Biochemist: The target is an archaeal Mut7-C RNase domain-containing protein, possibly just one domain of it: MKFIADTMLGTLARWLRILGFDTVYARDMGDDEIIQLAKLEDRIIISRDRELCGRVLGSILLSQDTLRNQIITVLGLHPPEQRSILTRCLECNSVLQTADKISVAEEVPEAVFSKLNEFWKCPGCKKVYWKGSHYDKMRDEANKIIAQCES

The starting design is an 89-residue minibinder: GEERDQRDRNRFAAGLAKLLLPDKKKALEDGTYEPFDLLSDLYTLYEFAEDPEMKKKLNKIYEKYKKDPESKEIYKEILALMKEFIRQN

Structure prediction before any mutation:
């Protein structure tokens, strides 16, 4: 399932990308542009704007709520696949690709490069990723939220 | 705009730091701390936040780290930087 999140929902958009969803973040788009892109690309609109959501059937209207509850609301309607967790660039939404360690030598901190051997790179924005305790923590949090939605 | 984007990046990175912090504090108390582990996470947080001041402070600590990679005092310095980032965001 594909989403488009309005400008108020940047942190949610990053977490939906962590959960493996193709999620556009509408950072510089007006309501008409959001609706047009959602139709063109078959995306579900996620917004806190009642008027915007009312214009398009199937939109997800989010209340004034915690980030965790917002994620739970989306997942209750559209559960993710566990295998897709942490497969997307958090910044630009592209699917990450494995990167040869030597090819990223100049792009990662020396401390990380000297200790780690597995790297991933975004083909869109070129950001490099690696697995540390931050990765394990994000995966654990994602799995915890998924489990809560399945109960 | 760009200011809202920066706030969103900072909120996401600070949220992740808050999730990591209890584990890092427990490692210090238990004597199982690993300065590399915490340093690596801080580099990740700075990349998510795109925070030049955090990067500058972290690079200074990294120079000390190279001279004594297992230092408890280096670990405490990095942990203090993580706490400062949380407070500011």
């Amino acid at each position: 399932m594909k989403f488009i999140a309005d400008t108020m929902l940047g942190t949610l958009a990053r977490w939906l990308r962590i959960l493996g969803f193709d999620t556009v973040y509408a950072r510089d788009m007006g309501d008409d542009e959001i609706i047009q892109l959602a139709k063109l690309e078959d995306r579900i609109i996620i917004s806190r704007d009642r008027e915007l959501c009312g214009r398009v059937l199937g939109s997800i209207l989010l209340s004034q709520d915690t980030l965790r509850n917002q994620i739970i609301t989306v997942l209750g309607l559209h559960p993710p696949e566990q295998r897709s967790i942490l497969t997307r660039c958090l910044e630009c939404n592209s699917v990450l690709q494995t990167a040869d360690k030597i090819s990223v030598a100049e792009e990662v901190p020396e401390a990380v490069f000297s200790k780690l051997n597995e790297f991933w790179k975004c083909p869109g924005c070129k950001k490099v990723y690696w697995k540390g305790s931050h990765y394990d923590k994000m995966r654990d949090e994602a799995n915890k939220i998924i489990a809560q939605c399945e109960s | 705009g760009e200011e809202r984007d920066q706030r969103d990046r900072n909120r996401f990175a600070a949220g992740l730091a808050k999730l990591l912090l209890p584990d890092k504090k427990k490692a210090l108390e238990d004597g199982t701390y690993e300065p590399f582990d915490l340093l690596s996470d801080l580099y990740t947080l700075y990349e998510f936040a795109e925070d030049p001041e955090m990067k500058k402070k972290l690079n200074k600590i990294y120079e000390k780290y190279k001279k004594d990679p297992e230092s408890k005092e280096i670990y405490k310095e990095i942990l203090a930087l993580m706490k400062e980032f949380i407070r500011q965001n």

How does it sit?

Structural biologist: Its first helix lies across target Arg14, Trp15, Arg27 and Lys137. The second runs past target Trp130, Ser133 and His134, and the third reaches target Glu110. All structures and binding changes here are computed, and none is confirmed by measurement.

Biochemist: Taking that design as the parent sequence, suppose I say leucine in place of binder Asp8 impairs recognition. True?

Structural biologist: True, predicted recognition suffers badly. Asp8, in the first helix, hydrogen-bonds to target Tyr25. Leucine rests against that tyrosine and target Gly10 but cannot make the bond, suggesting this spot needs a polar partner.

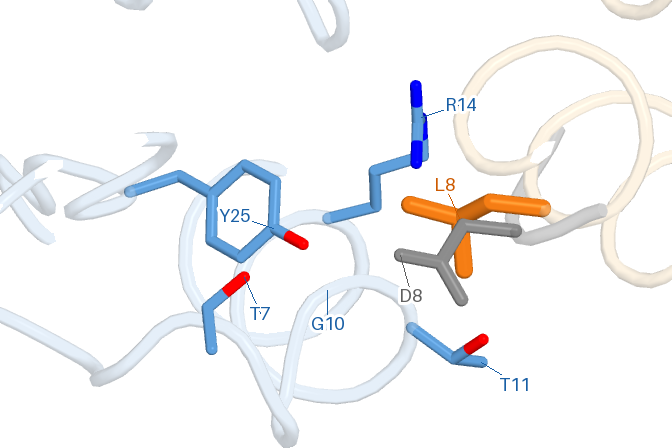
Leucine in place of Asp8 near target Gly10 and Tyr25, with the old side chain gray, the new one orange and target residues blue. Dashes in these pictures mark polar contacts in a single prediction; a bond that most other predictions lack is treated as absent in the text.

Biochemist: With alanine in place of Asp41, is binding tightened or loosened?

Structural biologist: Greatly loosened, by the look of the prediction. From the second helix, Asp41 hydrogen-bonds to target Ser133 and His134, including the histidine's backbone. Alanine holds no lasting contact, so a polar anchor is probably lost.

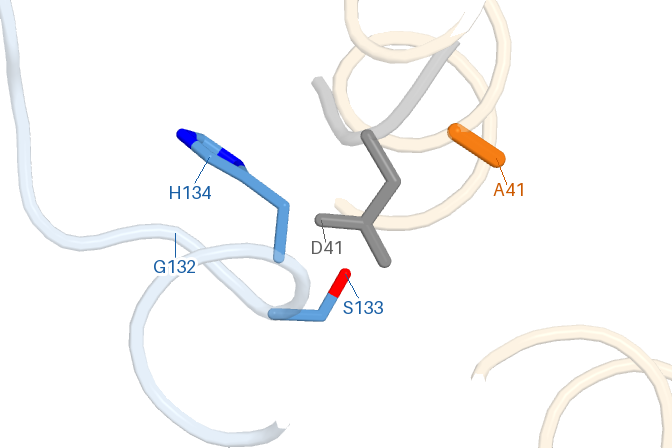
Alanine in place of Asp41, beside target Ser133 and His134.

Biochemist: Verdict on serine in place of Asp5?

Structural biologist: Strongly detrimental, as modelled. Asp5, early in the first helix, forms a salt bridge with target Arg27. Serine, shorter and uncharged, loses touch with the target, which points to the charge pairing as important.

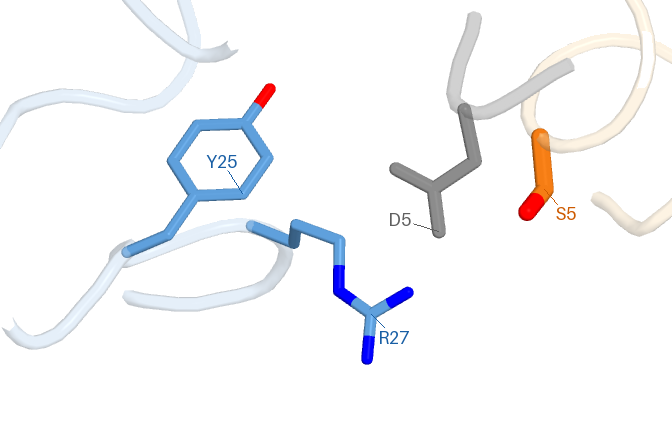
Serine in place of Asp5, near target Tyr25 and Arg27.

Biochemist: Do histidine in place of Asp37 and asparagine in place of Thr44 weaken the interaction?

Structural biologist: Yes, severely, the prediction says. In the parent's second helix, Asp37 hydrogen-bonds to target Ser133, and Thr44 to target Trp130 and His134. The variant cannot be placed reliably, so its contacts are unknown and neither edit can be singled out.

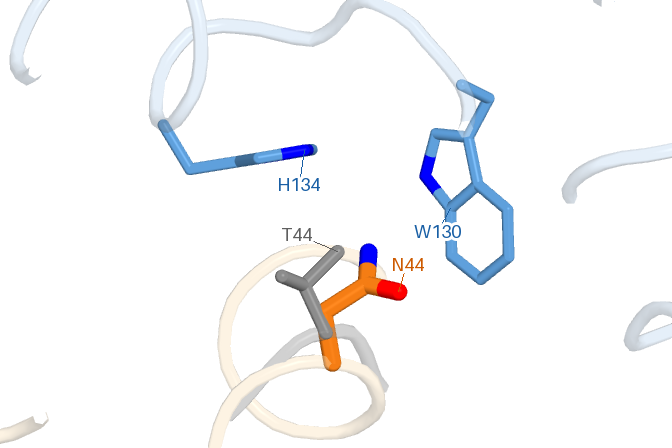
Asparagine in place of Thr44 near target Trp130 and His134, with the variant laid onto the earlier design's pose.

Biochemist: Is a variant with glutamine in place of Leu20 and asparagine in place of Asp23 worse at binding than the parent sequence?

Structural biologist: Yes, it is predicted to be much worse. In the first helix, Leu20 lies against target His134 and Lys137, while Asp23 pairs with that lysine's charge. Removing both a nonpolar surface and a charge may be costly, but the variant's position is too uncertain to say why.

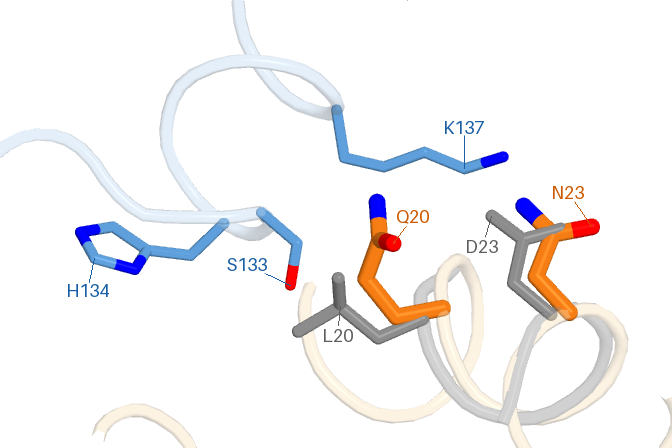
Glutamine in place of Leu20 and asparagine in place of Asp23 near target His134 and Lys137, laid onto the earlier design's pose.

Biochemist: Phenylalanine in place of Leu19 would impair recognition. True?

Structural biologist: True, computed recognition declines. Leu19, in the first helix, fits against target Trp15, Lys137 and Glu141. Phenylalanine keeps the last two but loses the tryptophan, and binder Thr44 loses its bond to target His134. The rigid ring may fit less well.

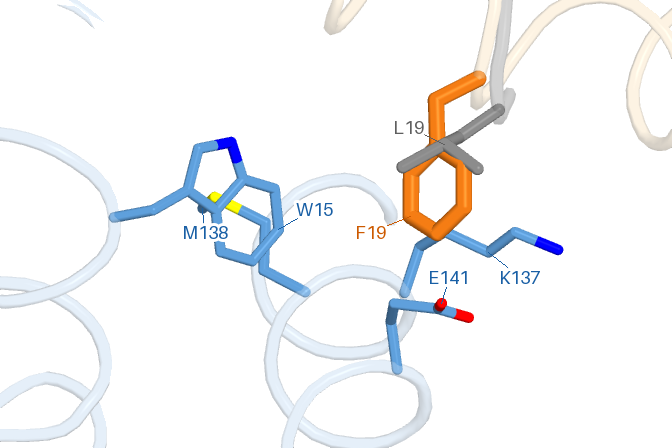
Phenylalanine in place of Leu19, among target Trp15, Lys137 and Glu141.

Biochemist: With arginine in place of Leu19 and glutamine in place of Thr44, is binding tighter or looser?

Structural biologist: Much looser, in the model, with no trustworthy placement. Arginine brings charge where leucine met target Trp15, and glutamine is longer than the threonine that bonded to target Trp130 and His134. Either could be responsible.

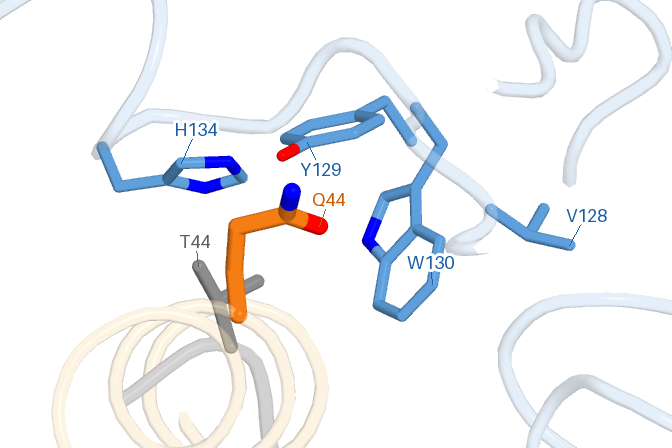
Glutamine in place of Thr44, near target Trp130 and His134.

Biochemist: Verdict on glutamine in place of Asp41 with serine in place of Thr44?

Structural biologist: Predicted to be very detrimental. Gln41 still bonds to target Ser133 but merely leans on target His134. Ser44 touches target Trp130 without either of threonine's hydrogen bonds. Together they leave His134 without its former bonding partners, a plausible cause.

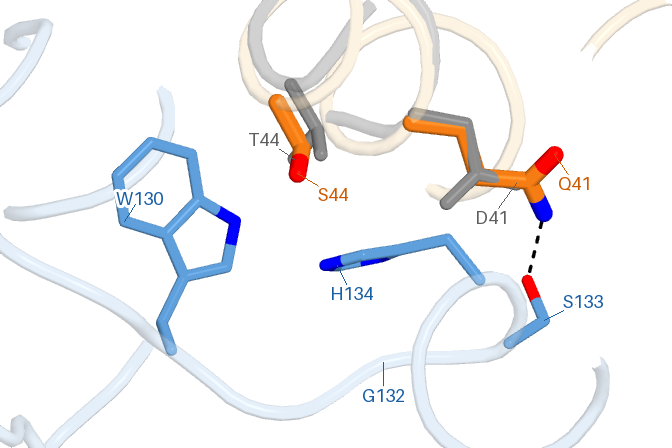
Glutamine in place of Asp41 and serine in place of Thr44, around target Trp130, Ser133 and His134.

Biochemist: Do glutamate in place of Asp30 and proline in place of Tyr33 weaken the interaction?

Structural biologist: No, the modelled interaction is essentially unaffected. These positions, in the first helix and the following loop, make no persistent target contact before or after, which probably explains the tolerance. The parent sequence stays.

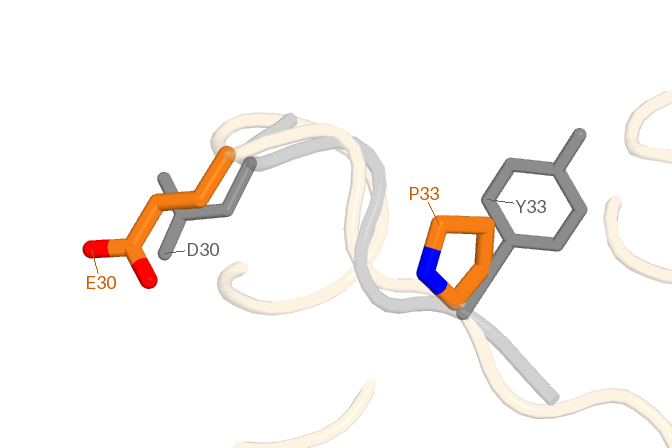
Glutamate in place of Asp30 and proline in place of Tyr33, with no target residue close enough to draw.

Biochemist: Is asparagine in place of Lys66 worse than the parent sequence?

Structural biologist: Yes, far worse in predicted binding. Lys66, in the third helix, only grazes target Glu110, and asparagine loses even that. Binder Asp37 and Asp41 also lose some contacts around target Ser133. Charge attraction may matter, but so faint a contact hardly explains the drop.

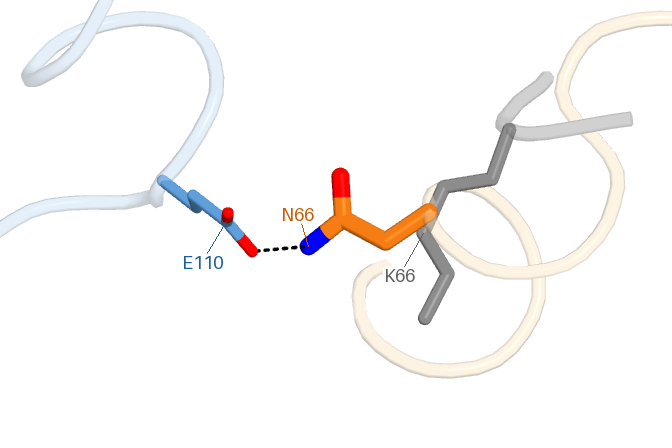
Asparagine in place of Lys66, near target Glu110.

Biochemist: Tyrosine in place of Arg4, with asparagine in place of Asp41, would impair recognition. True?

Structural biologist: True, and the computed loss is large. Arg4, in the first helix, hydrogen-bonds to target Thr7, whereas tyrosine finds no stable partner. Asn41 keeps aspartate's hydrogen bonds but loses its charge and close packing, and binder Thr44 lets go of its bond to target Trp130. The edits' shares cannot be separated.

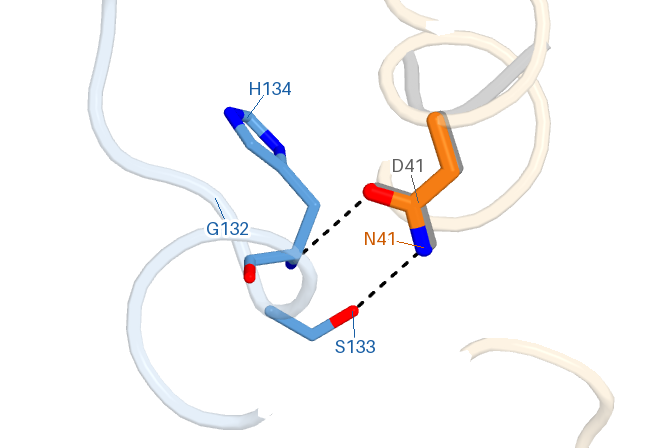
Asparagine in place of Asp41, beside target Ser133 and His134.

Biochemist: With methionine in place of both Arg4 and Phe48, is binding tightened or loosened?

Structural biologist: Seemingly neither, in the prediction. Met4 trades the bond to target Thr7 for contact with target Arg27. In the second helix, Phe48 covers target Leu90 and Tyr129, while Met48 just brushes the leucine. Both positions look adaptable, though the effects could cancel.

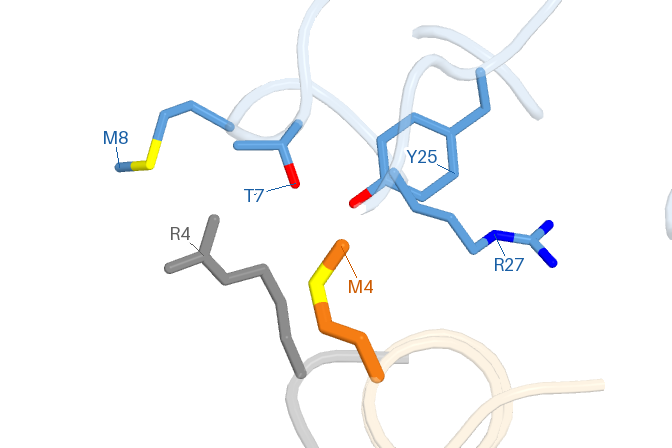
Methionine in place of Arg4, near target Thr7 and Arg27.

Biochemist: Verdict on glutamate in place of Arg9 with methionine in place of Lys24?

Structural biologist: Heavily detrimental, as computed. Both sit in the first helix. Arg9 faces like charges in target Arg14 and Arg27; glutamate forms a salt bridge with Arg14 but approaches acidic target Glu91. Met24 loses lysine's hydrogen bond to target Ser133, and binder Asp8 and Asp37 lose theirs too. Those losses may outweigh the bridge and some added packing by the second helix.

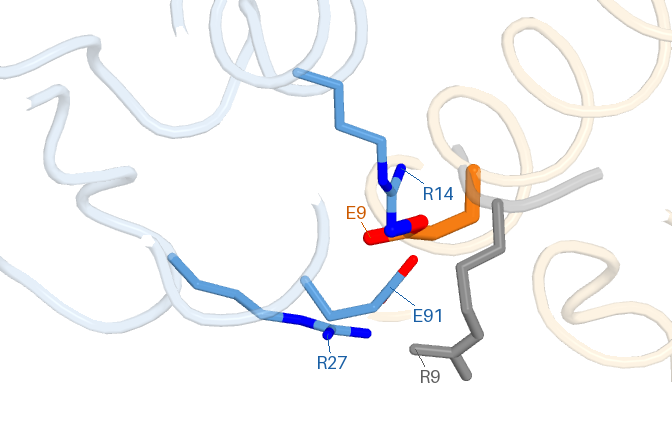
Glutamate in place of Arg9, among target Arg14, Arg27 and Glu91.

Biochemist: Does histidine in place of Glu50 weaken the interaction?

Structural biologist: No, it is predicted to tighten. Glu50, in the loop after the second helix, sits near target Glu91, acid against acid. Histidine makes only glancing contact, so relief of repulsion is the likely benefit, despite binder Glu47 losing a backbone hydrogen bond to target Lys127. This variant becomes the parent sequence.

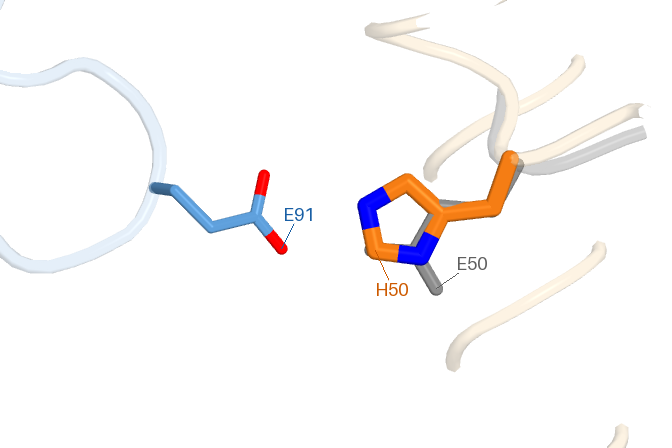
Histidine in place of Glu50, near target Glu91.

Biochemist: Is phenylalanine in place of Thr44, with glutamine in place of Phe48, worse than this new parent?

Structural biologist: No, its predicted binding is better. Phe44 gives up threonine's hydrogen bonds but nestles among target Tyr129, Trp130, His134 and Met138. Gln48 only skims target Leu90, Lys127 and Tyr129, where phenylalanine sat snugly. Binder Glu47 regains its backbone bond, while Asp41 loses one to target Ser133. Filling that aromatic patch plausibly helps, though neither edit is tested alone. Both join the parent sequence.

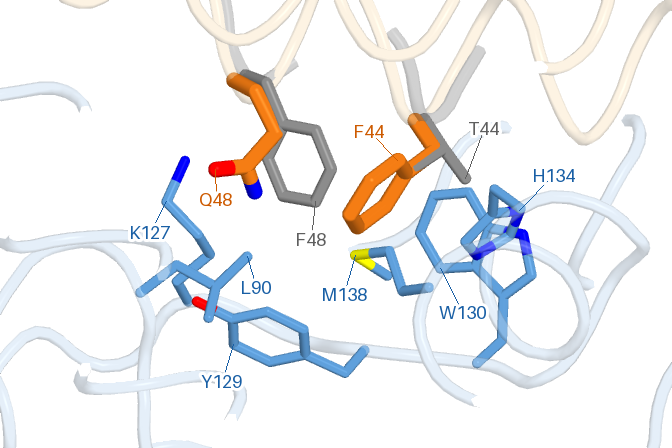
Phenylalanine in place of Thr44 and glutamine in place of Phe48, near target Leu90, Tyr129, Trp130, His134 and Met138.

Biochemist: Glutamate in place of Arg11 would impair recognition. True?

Structural biologist: Not true; modelled recognition stays steady. Arg11, in the first helix, scarcely meets target Thr11, and glutamate hydrogen-bonds to it. An added bond evidently need not bring a gain, and the edit is not kept.

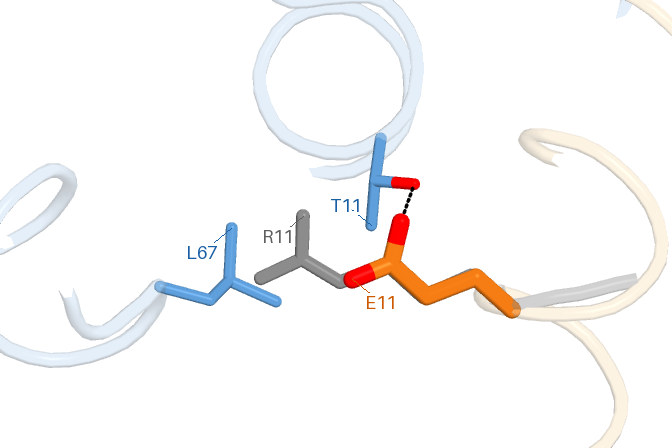
Glutamate in place of binder Arg11, near target Thr11.

Biochemist: Which design is best overall?

Structural biologist: The one carrying His50, Phe44 and Gln48, with a confidently modelled interface and predicted binding far better than at the start: GEERDQRDRNRFAAGLAKLLLPDKKKALEDGTYEPFDLLSDLYFLYEQAHDPEMKKKLNKIYEKYKKDPESKEIYKEILALMKEFIRQN

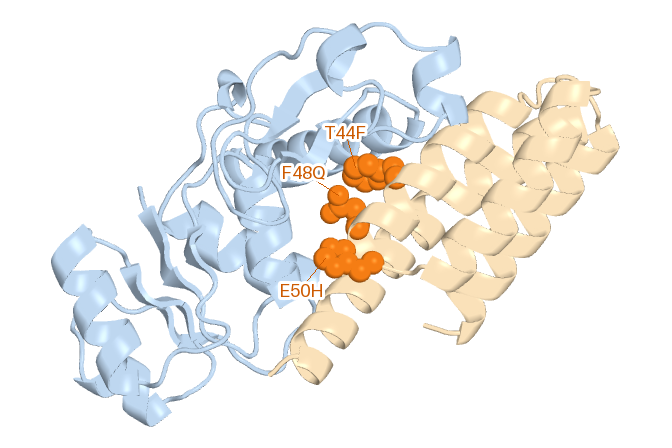
The whole final complex, target pale blue and binder pale orange, with side chains that differ from the start as orange spheres.

Biochemist: So what does this target want from a binder?

Structural biologist: The predictions favor aspartates at binder positions 5, 8 and 41, facing target Arg27, Tyr25 and the Ser133–His134 pair respectively. They favor leucine at 19, lysine at 66 near target Glu110, and phenylalanine at 44 against the target's aromatic patch, at least alongside Gln48. Binder Leu20, Asp23, Lys24 and Asp37 look worth keeping around target Ser133 and Lys137, though each changes only with a second edit. Binder Phe12 and Phe36 supply broad nonpolar contact but are untested.

Binder positions 11, 30 and 33 seem tolerant. The things to avoid are an acid at 50 beside target Glu91, a bulky ring at 19, and stripping the anchoring aspartates of their charge and hydrogen bonds.